# Mutating a nanobody against a HEPN domain protein

Our target is a HEPN domain-containing protein from Thermoanaerobacter, possibly just one domain of it: MYDTVAFHCQQAVEKYLKGYLIFYGSSIKKTHDLTVLCNMCTNYNEGFKDFFDDCKFLTVFYNEIKYPPAETYEEVTKEEAQKAFEIAQKIRGFVLEQINS

Our starting binder is a nanobody of 120 residues: QVQLQESGGGSVQAGGSLRLSCVASGSIRRMDIMDWYRQAPGKQRELVAGIFSQGIALYGDFVKGRFTISRDNAKNTVYLQMDSLKPEDTAVYYCAALQMLRSGGLYDYWGHGTQVTVSS

A model of the two together, with the target as the first chain:
């Protein structure tokens, strides 16, 4: 359950960062690594440096197929999902502020 | 084109309850996330609650169990039940929705807001 929340938060941030880059005319890499996208955004606004650790945290939640190995599976906790959600909303606000000004 | 319409705002005494509703119209596809934000005069807009299409709800820290978000996916409607209201909950409440596209884009929709006023 919380795994899906965290995945959606990673996906939302990926799309906000890509949308930001498109808005400023940047080429887009086909990547799901939020740290790569965040670094690219710093070329347009240094304020994105403040989100690097947040993007590093979120990027681990990307998974095209949510099928854990039989031997080990670490569920996303409510606390991790809450943190992911707060990060996603923080970056959402920052991006929208820039493209709506 | 998608439009969000809030309703259910109004004035209540401290300790009272209100239920906000937000309908997303103009799209046949479910919203991936629907949220409530609020903004009091002179303050920054802050997250109240968000709910994902699969039903998981998350809340801002100040809520402390007083509010409950829910959604009806068939109607593209989100609700915010607000109980034990305090004067500090006085704000304009905004509905927002996120629709993520398979093509890699997203749409981020916002309502016009509904006023909630809590008297002491």
């Amino acid at each position: 359950m919380y795994d899906t929340v965290a995945f959606h938060c990673q996906q939302a941030v990926e799309k906000y960062l890509k949308g930001y880059l498109i808005f400023y005319g940047s080429s887009i890499k086909k990547t799901h690594d939020l740290t790569v996208l965040c670094n690219m955004c710093t070329n347009y606004n240094e304020g994105f440096k403040d989100f690097f650790d947040d993007c590093k945290f979120l990027t681990v939640f990307y998974n095209e197929i949510k099928y854990p190995p039989a031997e080990t599976y670490e569920e996303v906790t409510k606390e991790e999902a809450q943190k992911a959600f707060e990060i996603a909303q923080k970056i959402r606000g920052f991006v929208l502020e820039q493209i709506n000004s | 084109q998608v439009q969000l319409q809030e309703s259910g705002g109004g004035s209540v005494q401290a300790g009272g309850s209100l239920r906000l509703s937000c309908v997303a119209s103009g799209s046949i596809r479910r919203m991936d996330i629907m949220d409530w934000y609020r903004q009091a005069p002179g303050k920054q807009r802050e997250l109240v609650a968000g709910i994902f299409s699969q039903g998981i709800a998350l809340y801002g820290d100040f809520v402390k169990g007083r509010f409950t978000i829910s959604r009806d996916n068939a109607k593209n409607t989100v609700y915010l039940q607000m109980d034990s209201l305090k004067p500090e909950d006085t704000a304009v409440y905004y509905c927002a929705a996120l629709q993520m596209l398979r093509s890699g884009g997203l749409y981020d929709y916002w309502g016009h807001g509904t006023q909630v006023t809590v008297s002491s």

The site we will look at is almost entirely helical. It takes in the target's N-terminal stretch, from Met1 to Lys18, and a helical stretch near the C-terminus, from Ala81 to Leu96. Residues are numbered sequentially along each chain, with no antibody numbering scheme.

The structures and binding effects you will hear about may be plausible, but all are computed and none is measured. At each step, a script makes one mutation in the best design so far, which we call the parent sequence. We begin with a nanobody that the prediction cannot place reliably on the target.

## Step 1: M100H

We start with M100H in CDR3, and the result is inferior by the score. A flexible, hydrophobic methionine becomes a more polar ring. Neither version has a dependable pose, so we have no contacts to explain the difference. We keep Met100.

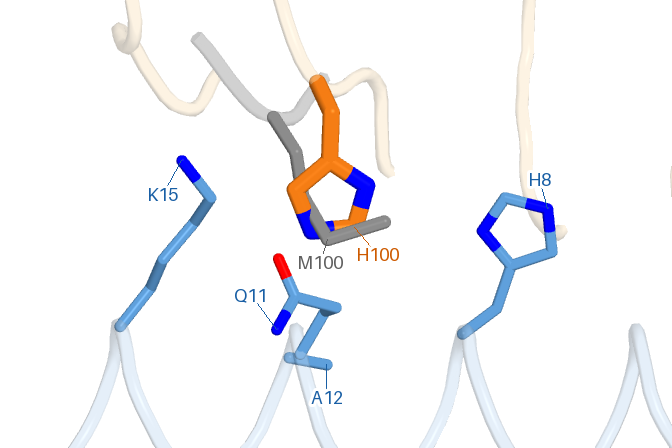
M100H is shown with the old side chain in gray, the new one in orange, and the target's His8, Gln11, Ala12 and Lys15 in blue. In every panel, a dashed line is a polar contact in that particular model; the description keeps to bonds found in a majority of the models.

## Step 2: Y59H

Next comes Y59H in CDR2, which is expected to be a weaker binder. Histidine offers a smaller, more polar ring than tyrosine. Again the nanobody's position is uncertain both before and after, leaving the cause open. Tyr59 stays.

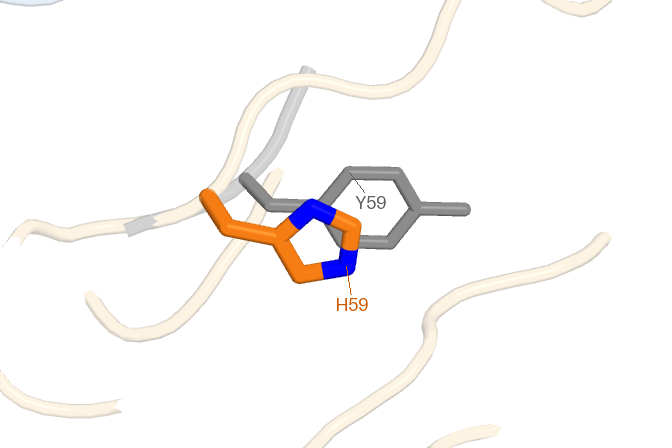
This is Y59H, with no target residue near enough to draw.

## Step 3: G104D

With G104D, in CDR3, we get a design that is expected to be a far stronger binder. For the first time we have a credible pose. Where glycine had no side chain to offer, the binder's Asp104 rests against the target's Lys18 and forms a salt bridge with it.

Notice that the aspartate also sits close to the target's Glu14, another negative charge. We can infer that pairing with the lysine outweighs any repulsion, though replacing glycine may also stiffen the loop. This design becomes the parent sequence.

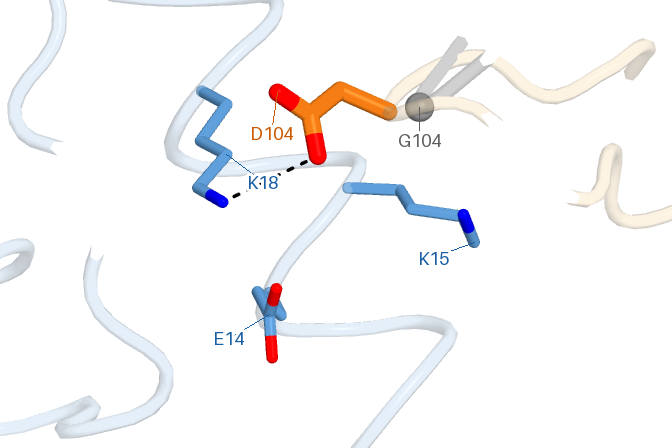
G104D appears beside the target's Glu14, Lys15 and Lys18.

## Step 4: L101E

Staying in CDR3, we try L101E, and it is about level with the parent sequence by the score. The binder's Leu101 makes a backbone hydrogen bond to the target's Lys15, and Glu101 does the same. You might hope for a second salt bridge here, but none appears. A backbone contact can survive a big change in side-chain chemistry, which probably explains the tie. We retain leucine.

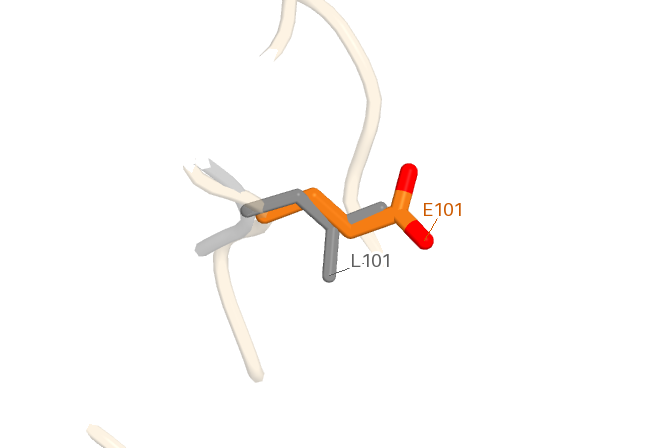
The close-up shows L101E, without any target residue in drawing range.

## Step 5: Y59N

Back in CDR2, Y59N is expected to give a weaker binder. The binder's Tyr59 makes a backbone hydrogen bond to the target's Gln82, and the small, polar asparagine preserves it. So the contacts do not account for the loss. Perhaps the tyrosine ring supports the nanobody's own structure. The parent sequence is unchanged.

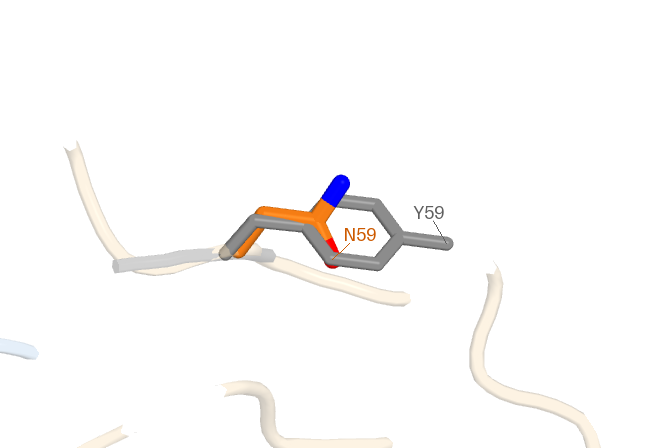
Here is Y59N, with no target residue close enough to include.

## Step 6: Y59D

Y59D puts a negative charge at the same position and is inferior by the score. Once more, the backbone hydrogen bond to the target's Gln82 survives. Histidine, asparagine and aspartate have now all fallen short of tyrosine, although histidine was tried in the starting design. That suggests the large ring has a role the contacts do not reveal, and we keep it.

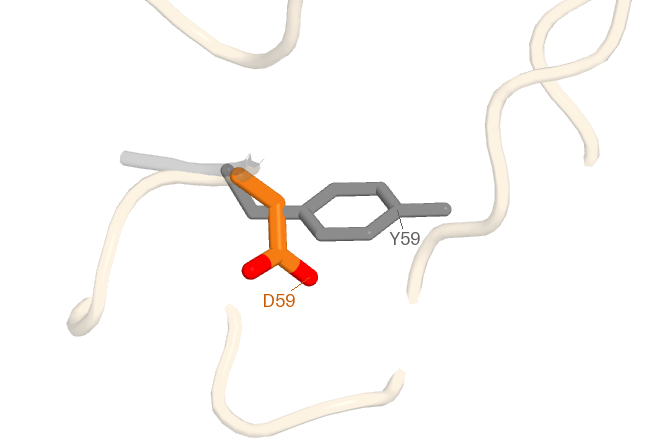
Y59D is drawn with no target residue in close range.

## Step 7: L58I

One residue earlier in CDR2, L58I is expected to make a much weaker binder. The binder's Leu58 lies against the target's Gln82 and Phe85, whereas with isoleucine the prediction no longer settles on a pose.

These two side chains are isomers, both hydrophobic, but isoleucine branches right next to the backbone. The likely lesson is that shape matters here, and hydrophobicity alone is not enough. Leu58 remains.

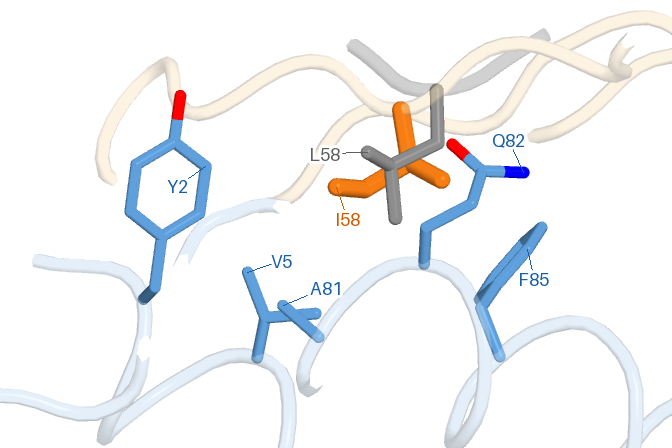
L58I is seen with the target's Tyr2, Val5, Ala81, Gln82 and Phe85.

## Step 8: D32V

Now to CDR1, where D32V proves far inferior by the score. The binder's Asp32 has no consistent contact with the target, yet with valine in its place the pose becomes unreliable. No lost contact explains this. Aspartate may help shape the binding loops, but that is conjecture. We leave it in place.

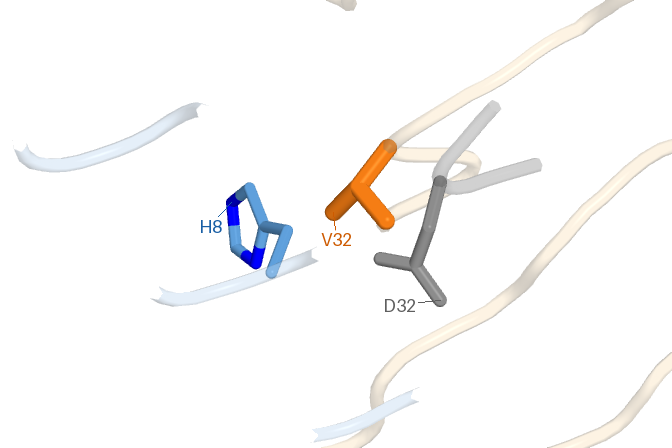
This view shows D32V and the target's His8.

## Step 9: S103T

For S103T, in CDR3, predicted binding is essentially unchanged. Both the binder's Ser103 and its replacement make a backbone hydrogen bond to the target's Lys15. Threonine keeps the hydroxyl and adds a methyl group, which seems to be accommodated without gaining a contact. We continue with serine.

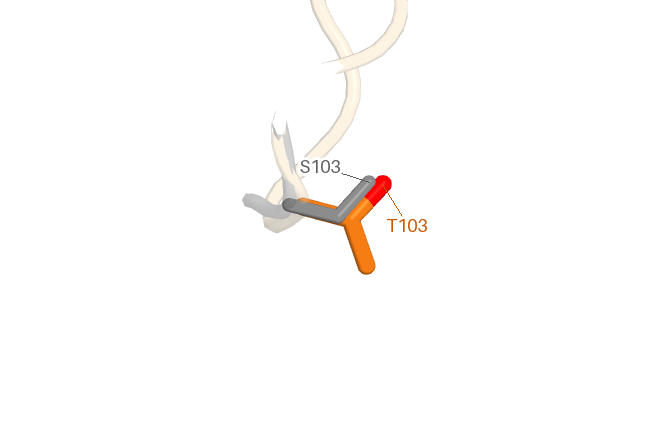
S103T is pictured with no target residue near enough to appear.

## Step 10: D104A

What about D104A in CDR3? It is expected to be a far weaker binder. Alanine cannot form the salt bridge that the binder's Asp104 makes with the target's Lys18, and confidence in the pose disappears. The mutation also removes the negative charge near the target's Glu14, but any relief is evidently too small. Simply having something other than glycine here seems insufficient. Asp104 stays.

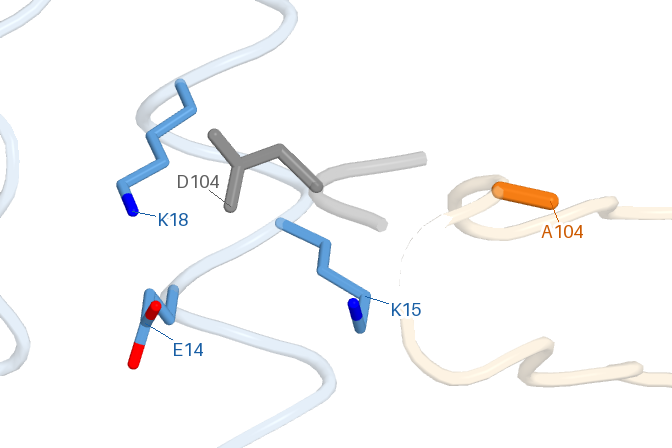
The D104A variant is laid onto the parent sequence's pose, next to the target's Glu14, Lys15 and Lys18.

## Step 11: F52L

In CDR2, F52L comes out far inferior by the score. The binder's Phe52 nestles against the target's Val5, His8, Cys9 and Phe85, touching both helical stretches at once. With leucine, there is no trustworthy pose. Leucine is still hydrophobic, but it is smaller and has no flat ring, so it probably cannot fill this space as well. We hold on to Phe52.

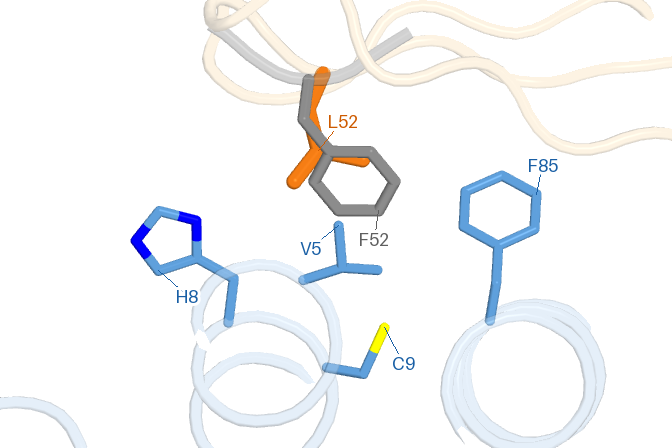
F52L is shown among the target's Val5, His8, Cys9 and Phe85.

## Step 12: D104T

Returning to CDR3, D104T is expected to be a much weaker binder. Threonine can form hydrogen bonds, but it has no charge to pair with the target's Lys18, and the pose again becomes uncertain. Glycine, alanine and threonine all leave the nanobody without a clear placement, so the simplest reading is that the negative charge matters. We keep aspartate.

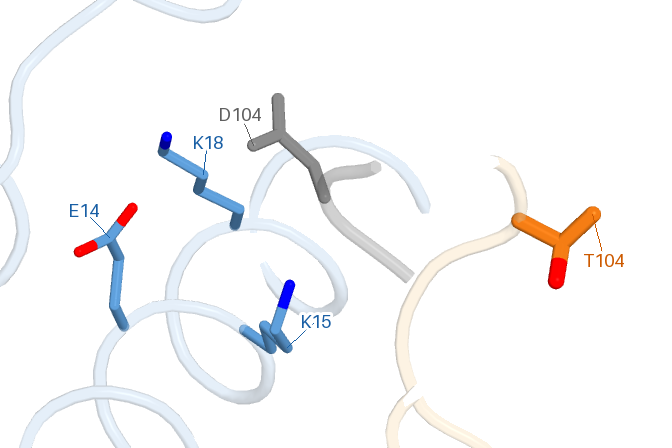
The D104T variant is overlaid on the parent sequence's pose, with the target's Glu14, Lys15 and Lys18.

## Step 13: L58W

By the score, L58W in CDR2 is far inferior. The binder's leucine fits against the target's Gln82 and Phe85, while the tryptophan variant cannot be placed with confidence. Its double ring may be too bulky for the spot. Together with the isoleucine result, this points to a close requirement for size and shape. Leucine stays.

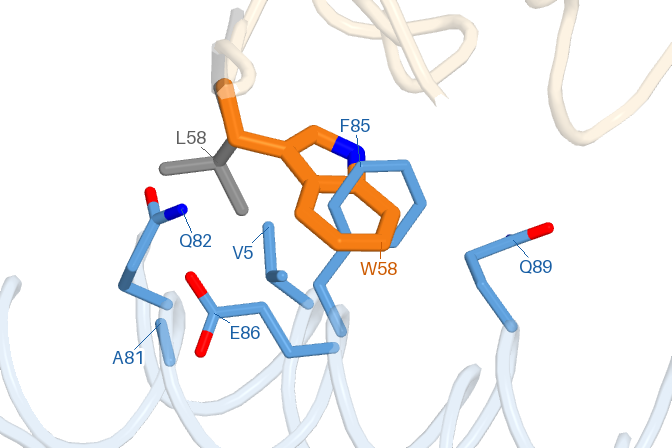
The L58W variant is set onto the parent sequence's pose, near the target's Val5, Ala81, Gln82, Phe85, Glu86 and Gln89.

## Step 14: Q54F

Q54F, also in CDR2, is expected to be a far stronger binder. The binder's Gln54 touches only the target's Thr4. Phenylalanine keeps that contact and adds the target's Val5 and His8. A broad, nonpolar ring plausibly covers this face of the helix better than a polar amide can.

Nearby, the binder's Phe52 loses its contact with the target's Cys9, apparently an affordable trade. This design, carrying both Phe54 and Asp104, is our new parent sequence.

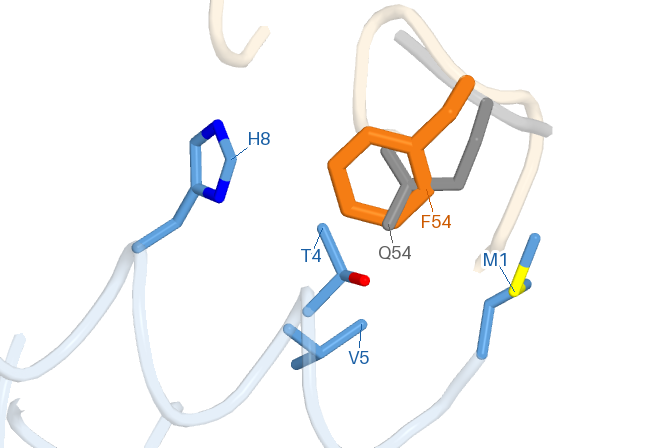
Q54F appears with the target's Met1, Thr4, Val5 and His8.

## Step 15: L58N

With L58N in CDR2, we have a design that is expected to be a much weaker binder. In this parent sequence, the binder's Leu58 leans on the target's Phe85. Asparagine is roughly similar in shape but polar, presumably a poor partner for that ring. The pose is no longer dependable, even with Phe54 present, so we retain Leu58.

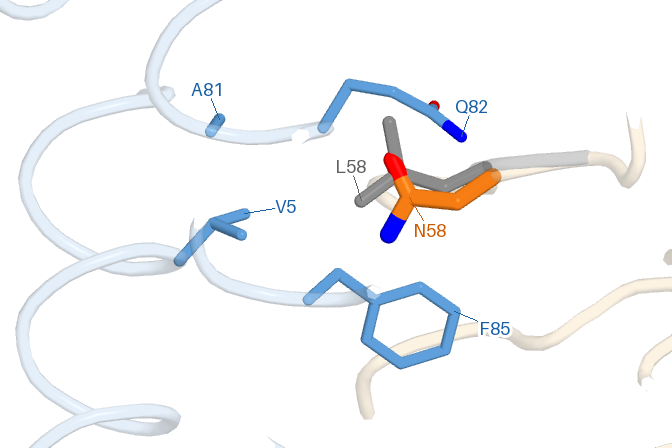
The L58N variant is placed on the parent sequence's pose, beside the target's Val5, Ala81, Gln82 and Phe85.

## Step 16: L101E

We revisit L101E in CDR3, now alongside Phe54, and the score rates it about the same as the parent sequence. As before, leucine and glutamate each make the backbone hydrogen bond to the target's Lys15, and the added charge finds no partner on the target. Leu101 remains.

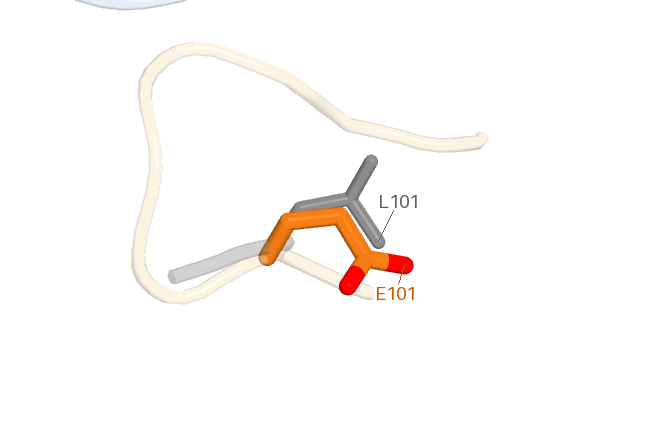
L101E is shown again, with no target residue close enough to draw.

## What this target wants from a binder

Our best design carries two mutations, G104D and Q54F: QVQLQESGGGSVQAGGSLRLSCVASGSIRRMDIMDWYRQAPGKQRELVAGIFSFGIALYGDFVKGRFTISRDNAKNTVYLQMDSLKPEDTAVYYCAALQMLRSDGLYDYWGHGTQVTVSS

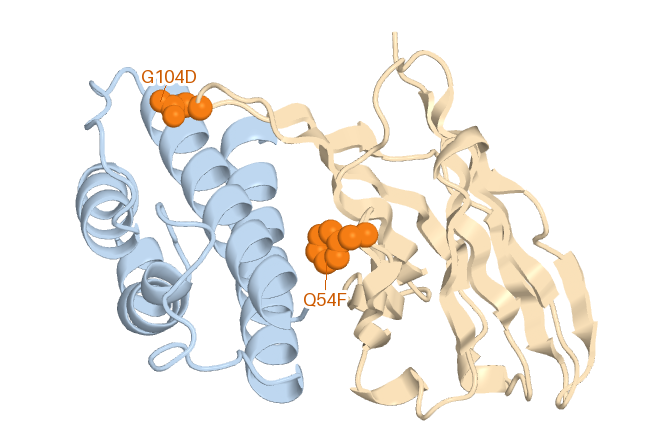
The whole final complex shows the target in pale blue, the binder in pale orange, and the side chains that differ from the start as orange spheres.

This design has a confidently modelled interface and is expected to be a far stronger binder than the one we started with.

First, the predictions favor well-fitted hydrophobic side chains in CDR2. They prefer phenylalanine at binder positions 52 and 54, which together cover the target's Thr4, Val5, His8 and Phe85. They also prefer leucine at binder position 58, against the target's Phe85.

Second, they favor aspartate at binder position 104, paired with the target's Lys18. Binder positions 101 and 103 reach the target's Lys15 through the backbone, and they tolerate the replacements tried without any gain. Binder Met100 lies against the target's His8, Gln11, Ala12 and Lys15.

Other modelled contacts go untested. The binder's Asp35 and Asp108 form salt bridges with the target's Arg92, and its Tyr37 hydrogen-bonds to the target's Gln89. The binder's Leu47, Ile56, Leu106 and Trp110 add packing.

As for what to avoid in the binder, the predictions argue against a neutral residue at 104, a smaller nonaromatic one at 52, and a change of shape, bulk or polarity at 58. They also favor leaving Asp32 and Tyr59 alone, even though target contacts do not explain why those side chains matter.